Biochemist: Which surface does this antibody Fv cover on SarT, the HTH-type transcriptional regulator from Staphylococcus aureus?

The target sequence is: MNDLKSKSNIKLMKRVLTTYELRKYLKKYFCLTLDNYLVLAYLDVFKNDEGKYFMRDIISYIGIDQSRIVKSVKELSKKGYLNKCRDPHDSRNVIIVVSVKQHNYIKNLLSEININET

The starting binder is: VH: EVQLVQSGAEVKKPGESLKISCKGSGYTFTSYYIGWVRQMPGKGLEWMGDIHPLVNDAYYSEKFKVQVTISADKSISTAYLQWSSLKASDTAMYYCARIKGNRYNSFDYWGQGTLVTVSS VL: DIVMTQTPLSLSVTPGQPASISCRSSQSRDSGIFPSYVHWYLQKPGQSPQLLIYEDSNRYEGVPDRFSGSGSGTDFTLKISRVEAEDVGVYYCMQSNPLTATFGQGTKVEIK

Here is the predicted structure of the unmutated complex.
Amino acid sequence: MNDLKSKSNIKLMKRVLTTYELRKYLKKYFCLTLDNYLVLAYLDVFKNDEGKYFMRDIISYIGIDQSRIVKSVKELSKKGYLNKCRDPHDSRNVIIVVSVKQHNYIKNLLSEININET
Amino acid sequence: EVQLVQSGAEVKKPGESLKISCKGSGYTFTSYYIGWVRQMPGKGLEWMGDIHPLVNDAYYSEKFKVQVTISADKSISTAYLQWSSLKASDTAMYYCARIKGNRYNSFDYWGQGTLVTVSS
Amino acid sequence: DIVMTQTPLSLSVTPGQPASISCRSSQSRDSGIFPSYVHWYLQKPGQSPQLLIYEDSNRYEGVPDRFSGSGSGTDFTLKISRVEAEDVGVYYCMQSNPLTATFGQGTKVEIK
Repeated sequence: MNDLKSKSNIKLMKRVLTTYELRKYLKKYFCLTLDNYLVLAYLDVFKNDEGKYFMRDIISYIGIDQSRIVKSVKELSKKGYLNKCRDPHDSRNVIIVVSVKQHNYIKNLLSEININET
Repeated sequence: EVQLVQSGAEVKKPGESLKISCKGSGYTFTSYYIGWVRQMPGKGLEWMGDIHPLVNDAYYSEKFKVQVTISADKSISTAYLQWSSLKASDTAMYYCARIKGNRYNSFDYWGQGTLVTVSS
Repeated sequence: DIVMTQTPLSLSVTPGQPASISCRSSQSRDSGIFPSYVHWYLQKPGQSPQLLIYEDSNRYEGVPDRFSGSGSGTDFTLKISRVEAEDVGVYYCMQSNPLTATFGQGTKVEIK
């Protein structure tokens, strides 16, 4: 009984520890945070033909503090990965705009992260 | 012709500071990481850390990250390894080397080495 | 912490005969997210190291085809099919991933 819980805890601990390695990698090679990565990964996974995304949908899907996502989007916008604007029909909505060129750059960056699947 | 030319041998006393250099030529200096490798007398090789000269942001092995400073001056295609206070245990040969690829950290070109001797 | 253990530490070879050097990575450090690769260097007497094999098995440009690298998991091997006088020196394996690099202790190769 305790051996099964111990093996499950070891697996979970190793998964958590891999996020710290990913964080070091992102900082060293891209000057990006884990929160930046999560936003970029969302834009790649949920790529659409319009290249437009509501900030609220990103926040809802990722499920971390809204302030962290807002900060991350601002950082990524300054770095040129995306642009943001207000919805012309409702200024309370922030829209993330990603060009085809920006999408290709994000896709290529994410594909460079080659990980073990053990 | 890719070359890494290091500054000359140094003889120092404990507590003194030192900055040694590695000048790259024959390639685009800002496109490659430069690593530093220590070889203590009669011993093997140890990776100390590396730097990308374009952004001048150094990355250190855990063993060395409080012992040395790695920096670069891209305007003169030069990387540096620096001690604020040398110890006798810092006596070694120090190599700079260019990292072949961005992710796999093989060293394709090496400097001639800088011998640092620290004795009281 | 990766530890790279080379065997043998010293090797004396008759010219024209093959040589084989083994390198073993410790298992205690290999839980990371990123794959790692093994590279091989030769440090000739009085010289800087030079790259022979990168990413397990790729010969670096200009390296003779008598040098070959192989291995997987924790066990890696450098083979020299026919040792020549110019091949003397100390051979180092190095395992690296995007964040770390660790050398083996070296194998001194001499001619009998």

Structural biologist: It covers a helix from Thr18 to Tyr29, plus Glu112 and the loop from Asn114 to Asn116. All structures and binding outcomes here are computed predictions, not measurements. Binder residues are marked HC or LC for heavy or light chain, and unmarked residues are the target's. Numbering runs sequentially along each chain, and the parent sequence is the best design so far.

Biochemist: Does LC F34Q improve or worsen binding?

Structural biologist: It is predicted to worsen it greatly. LC Phe34 lies against Glu21, Leu22, Tyr25 and Ile115, bridging helix and loop. With glutamine, no reliable pose emerges, which suggests that a polar amide cannot replace the ring on this largely hydrophobic patch.

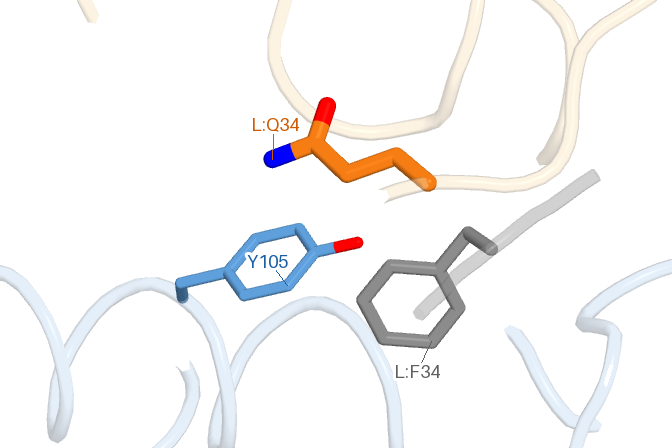
LC F34Q near target Tyr105, with the old binder laid onto the new pose, the old side chain gray, the new one orange and the target blue. Throughout, dashed lines are the polar contacts of just the one model drawn; a bond that most other predictions lack is treated as absent in the text.

Biochemist: Imagine a variant differing only by HC Y33A. How does its affinity compare?

Structural biologist: Predicted affinity is far lower. HC Tyr33 rests against Lys28 and Tyr29 and hydrogen-bonds to the Lys28 backbone. Alanine is probably too short to cover them, and the variant cannot be placed with confidence.

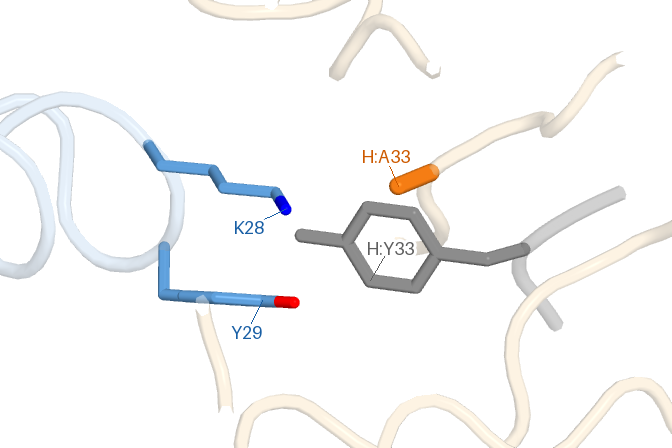
HC Y33A with target Lys28 and Tyr29.

Biochemist: What happens in the variant with HC R103Y plus LC I33S, F34H and L99D?

Structural biologist: Binding likely drops sharply. In the parent sequence, HC Arg103 forms a salt bridge with Glu112, while LC Ile33, Phe34 and Leu99 cover the helix around Glu21. The variant has no dependable pose. Losing hydrophobic cover and putting an acid near Glu21 could both hurt, but their effects cannot be separated.

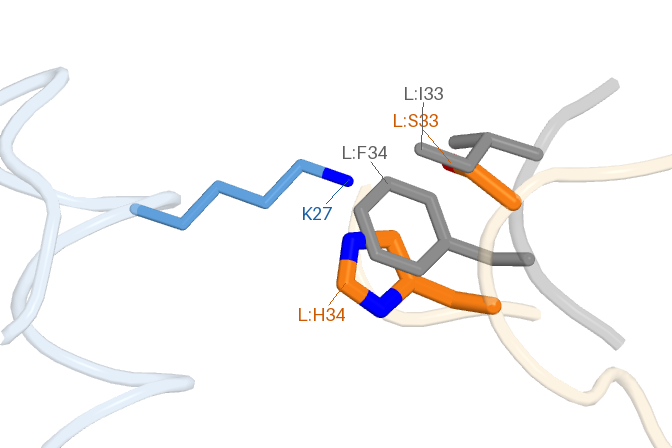
LC F34H and I33S with target Lys27, the old binder overlaid on the new pose.

Biochemist: What does HC R103N with LC G32S, I33Y and P35K do to affinity?

Structural biologist: It reduces predicted affinity. HC Asn103 keeps a hydrogen bond to Tyr25 but loses the salt bridge and the packing against Tyr25 and Tyr29. LC Ser32 adds a hydrogen bond to Glu21, and LC Tyr33 bonds to Asn114 and the Ile113 backbone, but LC positions 33 and 35 both let go of Ile115. The new polar contacts apparently fail to offset the losses.

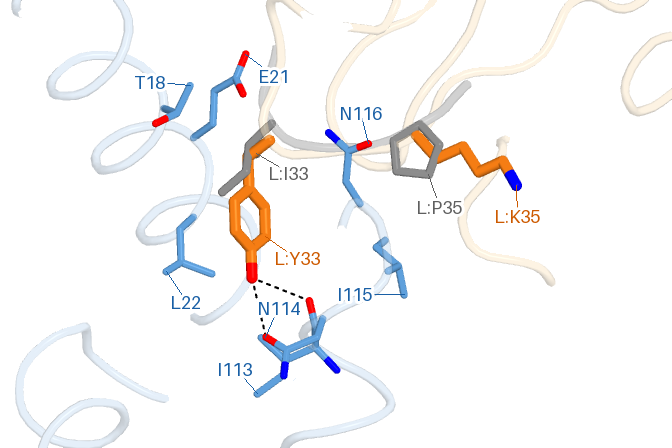
LC I33Y and P35K with target Thr18, Glu21, Leu22 and Ile113 through Asn116.

Biochemist: Predict the effect of HC N102K on complex formation.

Structural biologist: It is predicted to be slightly favored, so this becomes the parent sequence. HC Asn102 has no consistent target contact, whereas lysine just grazes Tyr29. Its longer reach may help, though so faint a contact explains little.

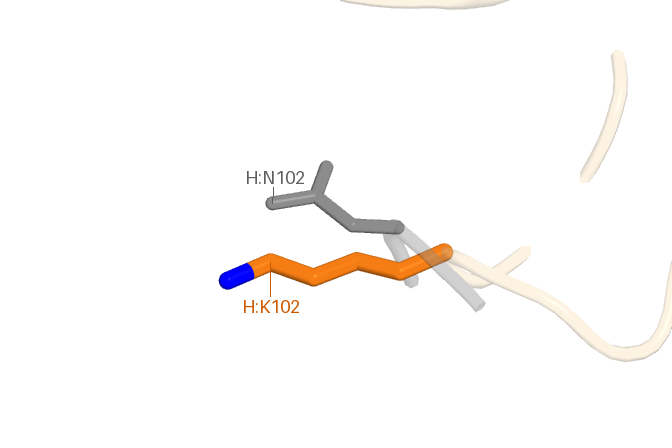
HC N102K, with no target residue close enough to draw.

Biochemist: What happens when the binder carries HC Y33F with LC P35K, Y60F and P98V?

Structural biologist: Binding is expected to stay level, so the parent sequence stands. HC Phe33 still covers Lys28 and Tyr29 but lacks the hydroxyl that bonds to the Lys28 backbone. In a shifted pose, LC Lys35 trades Ile115 for backbone contacts at Ser111 and Glu112, while LC Val98 stays on Tyr25 and Tyr29 and reaches Glu112. LC position 60 remains off the interface. Gains and losses may cancel.

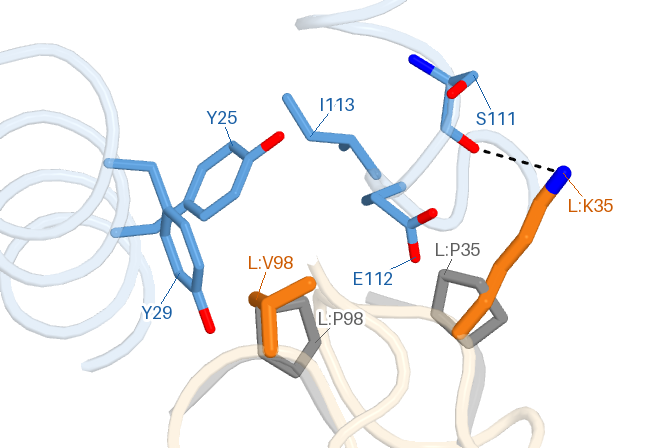
LC P98V and P35K with target Tyr25, Tyr29 and Ser111 through Ile113, the old binder overlaid on the new pose.

Biochemist: Does HC N105I help or hurt binding?

Structural biologist: Neither; the prediction looks neutral, and it is not kept. HC Asn105 only brushes Lys28 and Tyr29, and isoleucine makes no lasting contact. Elsewhere, LC Gly32 and Ile33 gain backbone hydrogen bonds to Asn116, while LC Phe34 leaves Ile115.

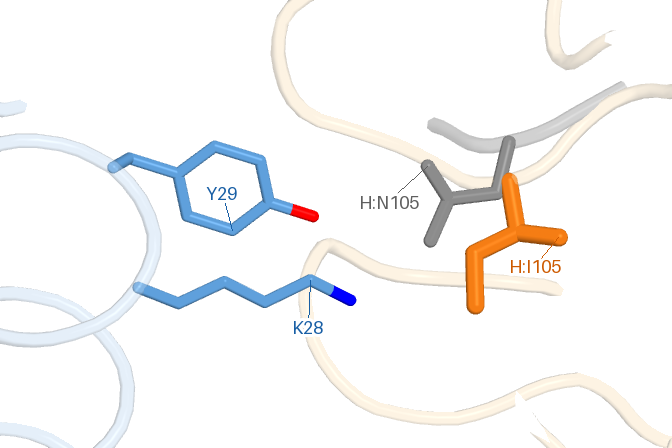
HC N105I with target Lys28 and Tyr29.

Biochemist: If the only difference is HC Y104S, how does affinity compare?

Structural biologist: Computed affinity is roughly unchanged, and the parent sequence stays. HC Tyr104 skims Ile115 and serine has no steady partner, so the ring seems to contribute little.

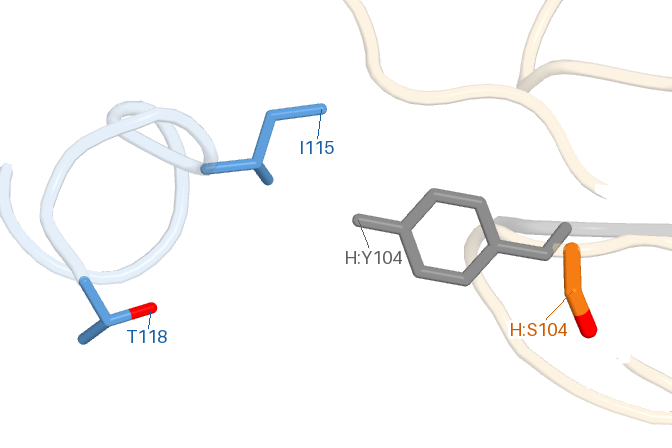
HC Y104S with target Ile115 and Thr118.

Biochemist: What happens in the variant combining HC Y33L and Y104T with LC P35K and Y60F?

Structural biologist: Predicted binding goes up slightly, and all four substitutions carry forward. HC Leu33 loses tyrosine's hydrogen bond but preserves the nonpolar contact with Lys28 and Tyr29. HC Thr104 gains a backbone hydrogen bond to Tyr29, LC Lys35 exchanges Ile115 packing for a backbone bond to Asn114, and LC Phe60 stays clear of the target. HC His52 also settles against Tyr29 and Cys31, and HC Val55 against Cys31. That wider coverage may help, but no single substitution can take the credit.

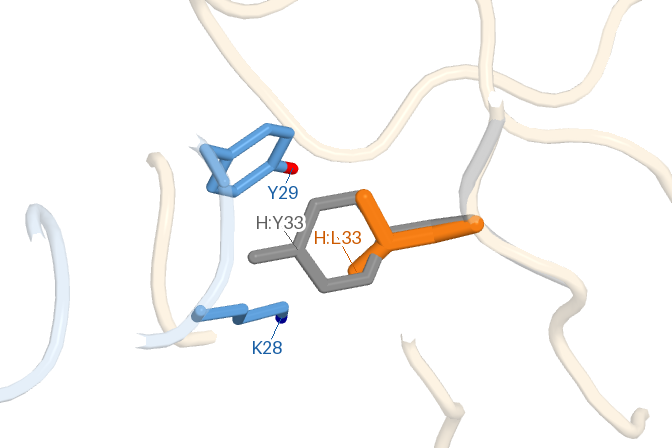
HC Y33L with target Lys28 and Tyr29, the old binder overlaid on the new pose.

Biochemist: What does HC N105I do to affinity in this new parent sequence?

Structural biologist: It raises predicted affinity and is kept. Here HC Asn105 hydrogen-bonds to Lys28 and Tyr29, which isoleucine merely grazes, so the local contacts do not explain the gain. Meanwhile LC Ile33 regains Glu21 and LC Pro98 gains a backbone bond to Tyr29. Since the same substitution is neutral in the earlier background, its benefit seems to depend on the surrounding residues.

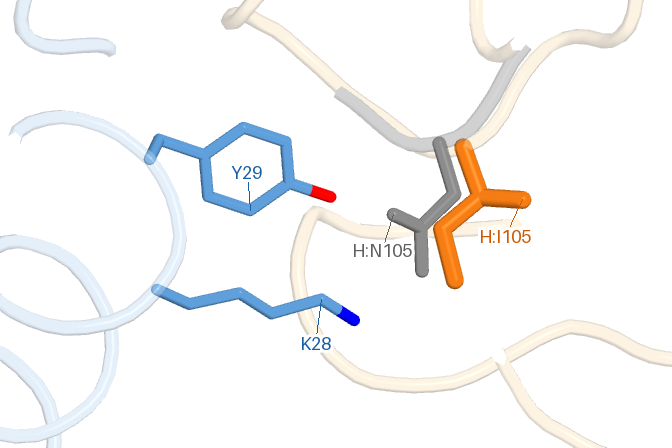
HC N105I beside target Lys28 and Tyr29.

Biochemist: What is the prediction for complex formation with HC Y59Q and G101W plus LC I33F and L99D?

Structural biologist: It is predicted to be strongly disfavored. In the parent sequence, HC Tyr59 leans on Lys28, HC Gly101 sits at the edge of Tyr29, LC Ile33 fits among Thr18, Glu21, Leu22 and Ile115, and LC Leu99 meets Lys24. Added bulk or lost packing could be responsible, but without a trustworthy pose the cause stays open.

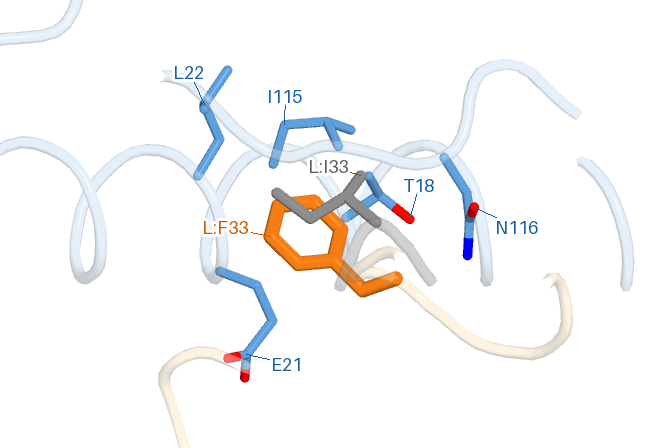
LC I33F with target Thr18, Glu21, Leu22, Ile115 and Asn116.

Biochemist: What happens when the binder carries LC R29S?

Structural biologist: Modelled binding stays level, and the substitution is not kept. LC Arg29 has no regular target partner and serine scarcely reaches Asn116, so the positive charge appears dispensable.

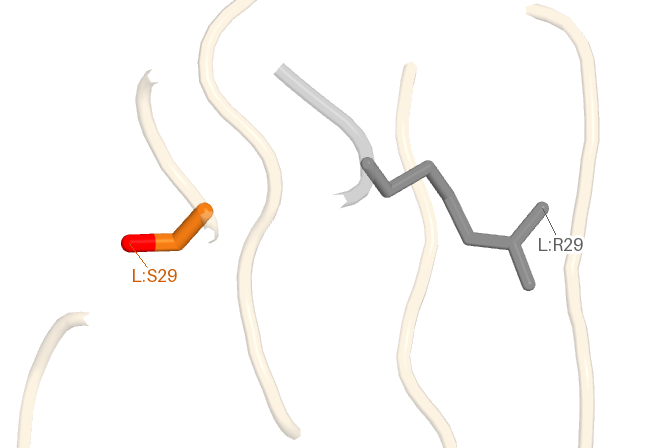
LC R29S, the old binder overlaid on the new pose, with no target residue close enough to draw.

Biochemist: Does LC D30L improve or worsen binding?

Structural biologist: It worsens predicted binding. LC Asp30 lightly touches Asn116, while leucine has no stable contact. HC Arg103 even regains its salt bridge with Glu112, so the contacts do not account for the loss. Aspartate may help shape its own loop or better suit an exposed position.

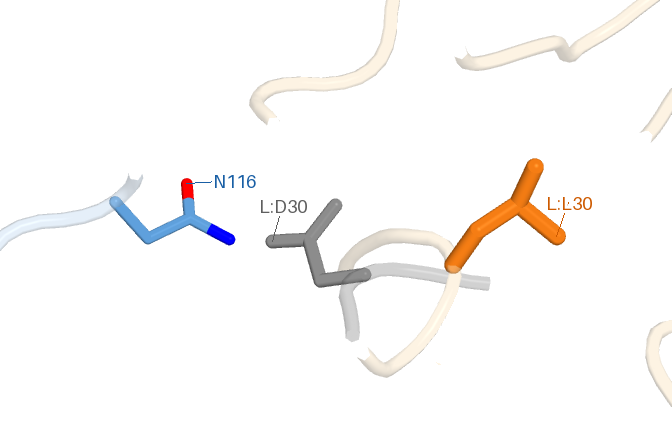
LC D30L with target Asn116.

Biochemist: Suppose the only change is LC P98W. How does affinity compare?

Structural biologist: Predicted affinity is comparable, so proline stays. LC Pro98 sits against Tyr25 and Tyr29, with backbone hydrogen bonds to Lys28 and Tyr29. Tryptophan keeps these, spreads over Glu21, Lys24 and Lys28, and hydrogen-bonds to Glu21. However, LC Ile33 loses its Glu21 packing and Asn116 bond, and LC Leu99 leaves Lys24. The large ring seems to take over surface its neighbors already cover.

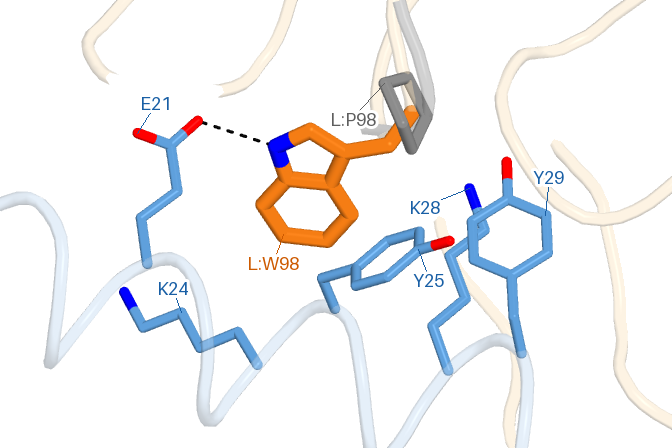
LC P98W with target Glu21, Lys24, Tyr25, Lys28 and Tyr29.

Biochemist: What happens to binding in the HC L33K variant?

Structural biologist: It is expected to fall steeply. Leucine offers Lys28 and Tyr29 a nonpolar surface, whereas the lysine variant finds no convincing pose. A positive charge beside target Lys28 is plausibly repelled and costly to bury.

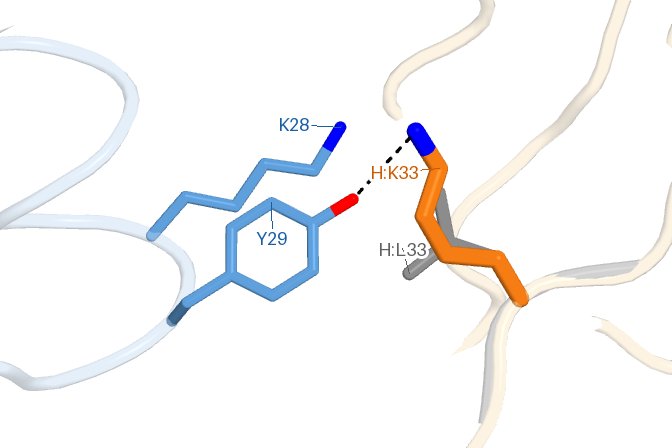
HC L33K with target Lys28 and Tyr29, the old binder overlaid on the new pose.

Biochemist: What do HC L33S, K102F and F107L with LC L99D do to affinity?

Structural biologist: They greatly reduce predicted affinity. The variant replaces HC Leu33 on Lys28 and Tyr29, HC Lys102, which now lies along Tyr29 and Phe30, and LC Leu99 on Lys24. HC Phe107 has no steady contact to lose. The new pose is unreliable and no substitution is isolated, though serine at HC 33 may fall short as alanine does.

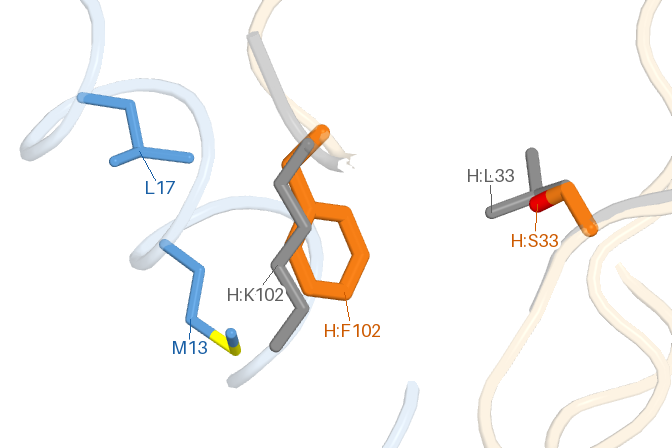
HC K102F and L33S with target Met13 and Leu17, the old binder overlaid on the new pose.

Biochemist: Which design ranks best overall?

Structural biologist: The one carrying HC Y33L, N102K, Y104T and N105I with LC P35K and Y60F. Its predicted binding is far better than the starting binder's, with moderate confidence in the modelled interface.

Its sequence is: VH: EVQLVQSGAEVKKPGESLKISCKGSGYTFTSYLIGWVRQMPGKGLEWMGDIHPLVNDAYYSEKFKVQVTISADKSISTAYLQWSSLKASDTAMYYCARIKGKRTISFDYWGQGTLVTVSS VL: DIVMTQTPLSLSVTPGQPASISCRSSQSRDSGIFKSYVHWYLQKPGQSPQLLIYEDSNRFEGVPDRFSGSGSGTDFTLKISRVEAEDVGVYYCMQSNPLTATFGQGTKVEIK

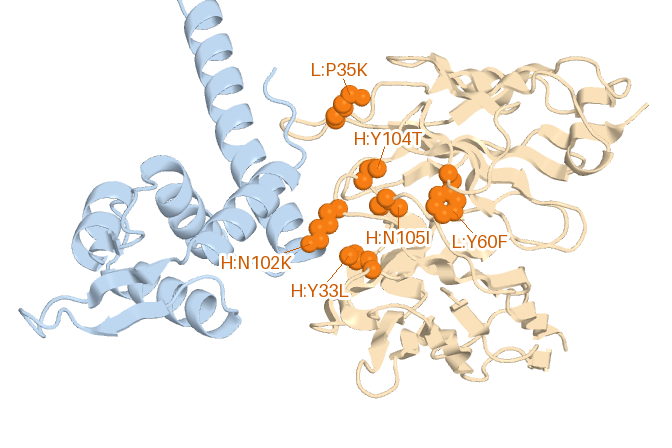
The whole final complex, with the target pale blue, the binder pale orange and side chains that differ from the start as orange spheres.

Biochemist: What does this target want from a binder?

Structural biologist: The predictions favor nonpolar cover along the helix, supported by backbone hydrogen bonds. At one end, they favor branched LC Ile33 among Thr18, Leu22 and Ile115, and aromatic LC Phe34 over Glu21 and Tyr25. At the other, HC 33 needs a sizeable hydrophobic side chain on Lys28 and Tyr29, such as leucine, phenylalanine or tyrosine. HC Asp50 pairs with Lys28 and HC Tyr59 lies against it, while HC His52 and Val55 cover Cys31, though none of these is varied alone.

Lysine is slightly favored at HC 102, isoleucine helps at HC 105 in a suitable background, and LC 98 accepts proline or tryptophan. The predictions disfavor alanine or lysine at HC 33, glutamine at LC 34 and leucine at LC 30. Aspartate in place of LC Leu99 is also suspect, although it appears only in combinations. Above all, they favor preserving the hydrophobic contacts at HC 33 and LC 34.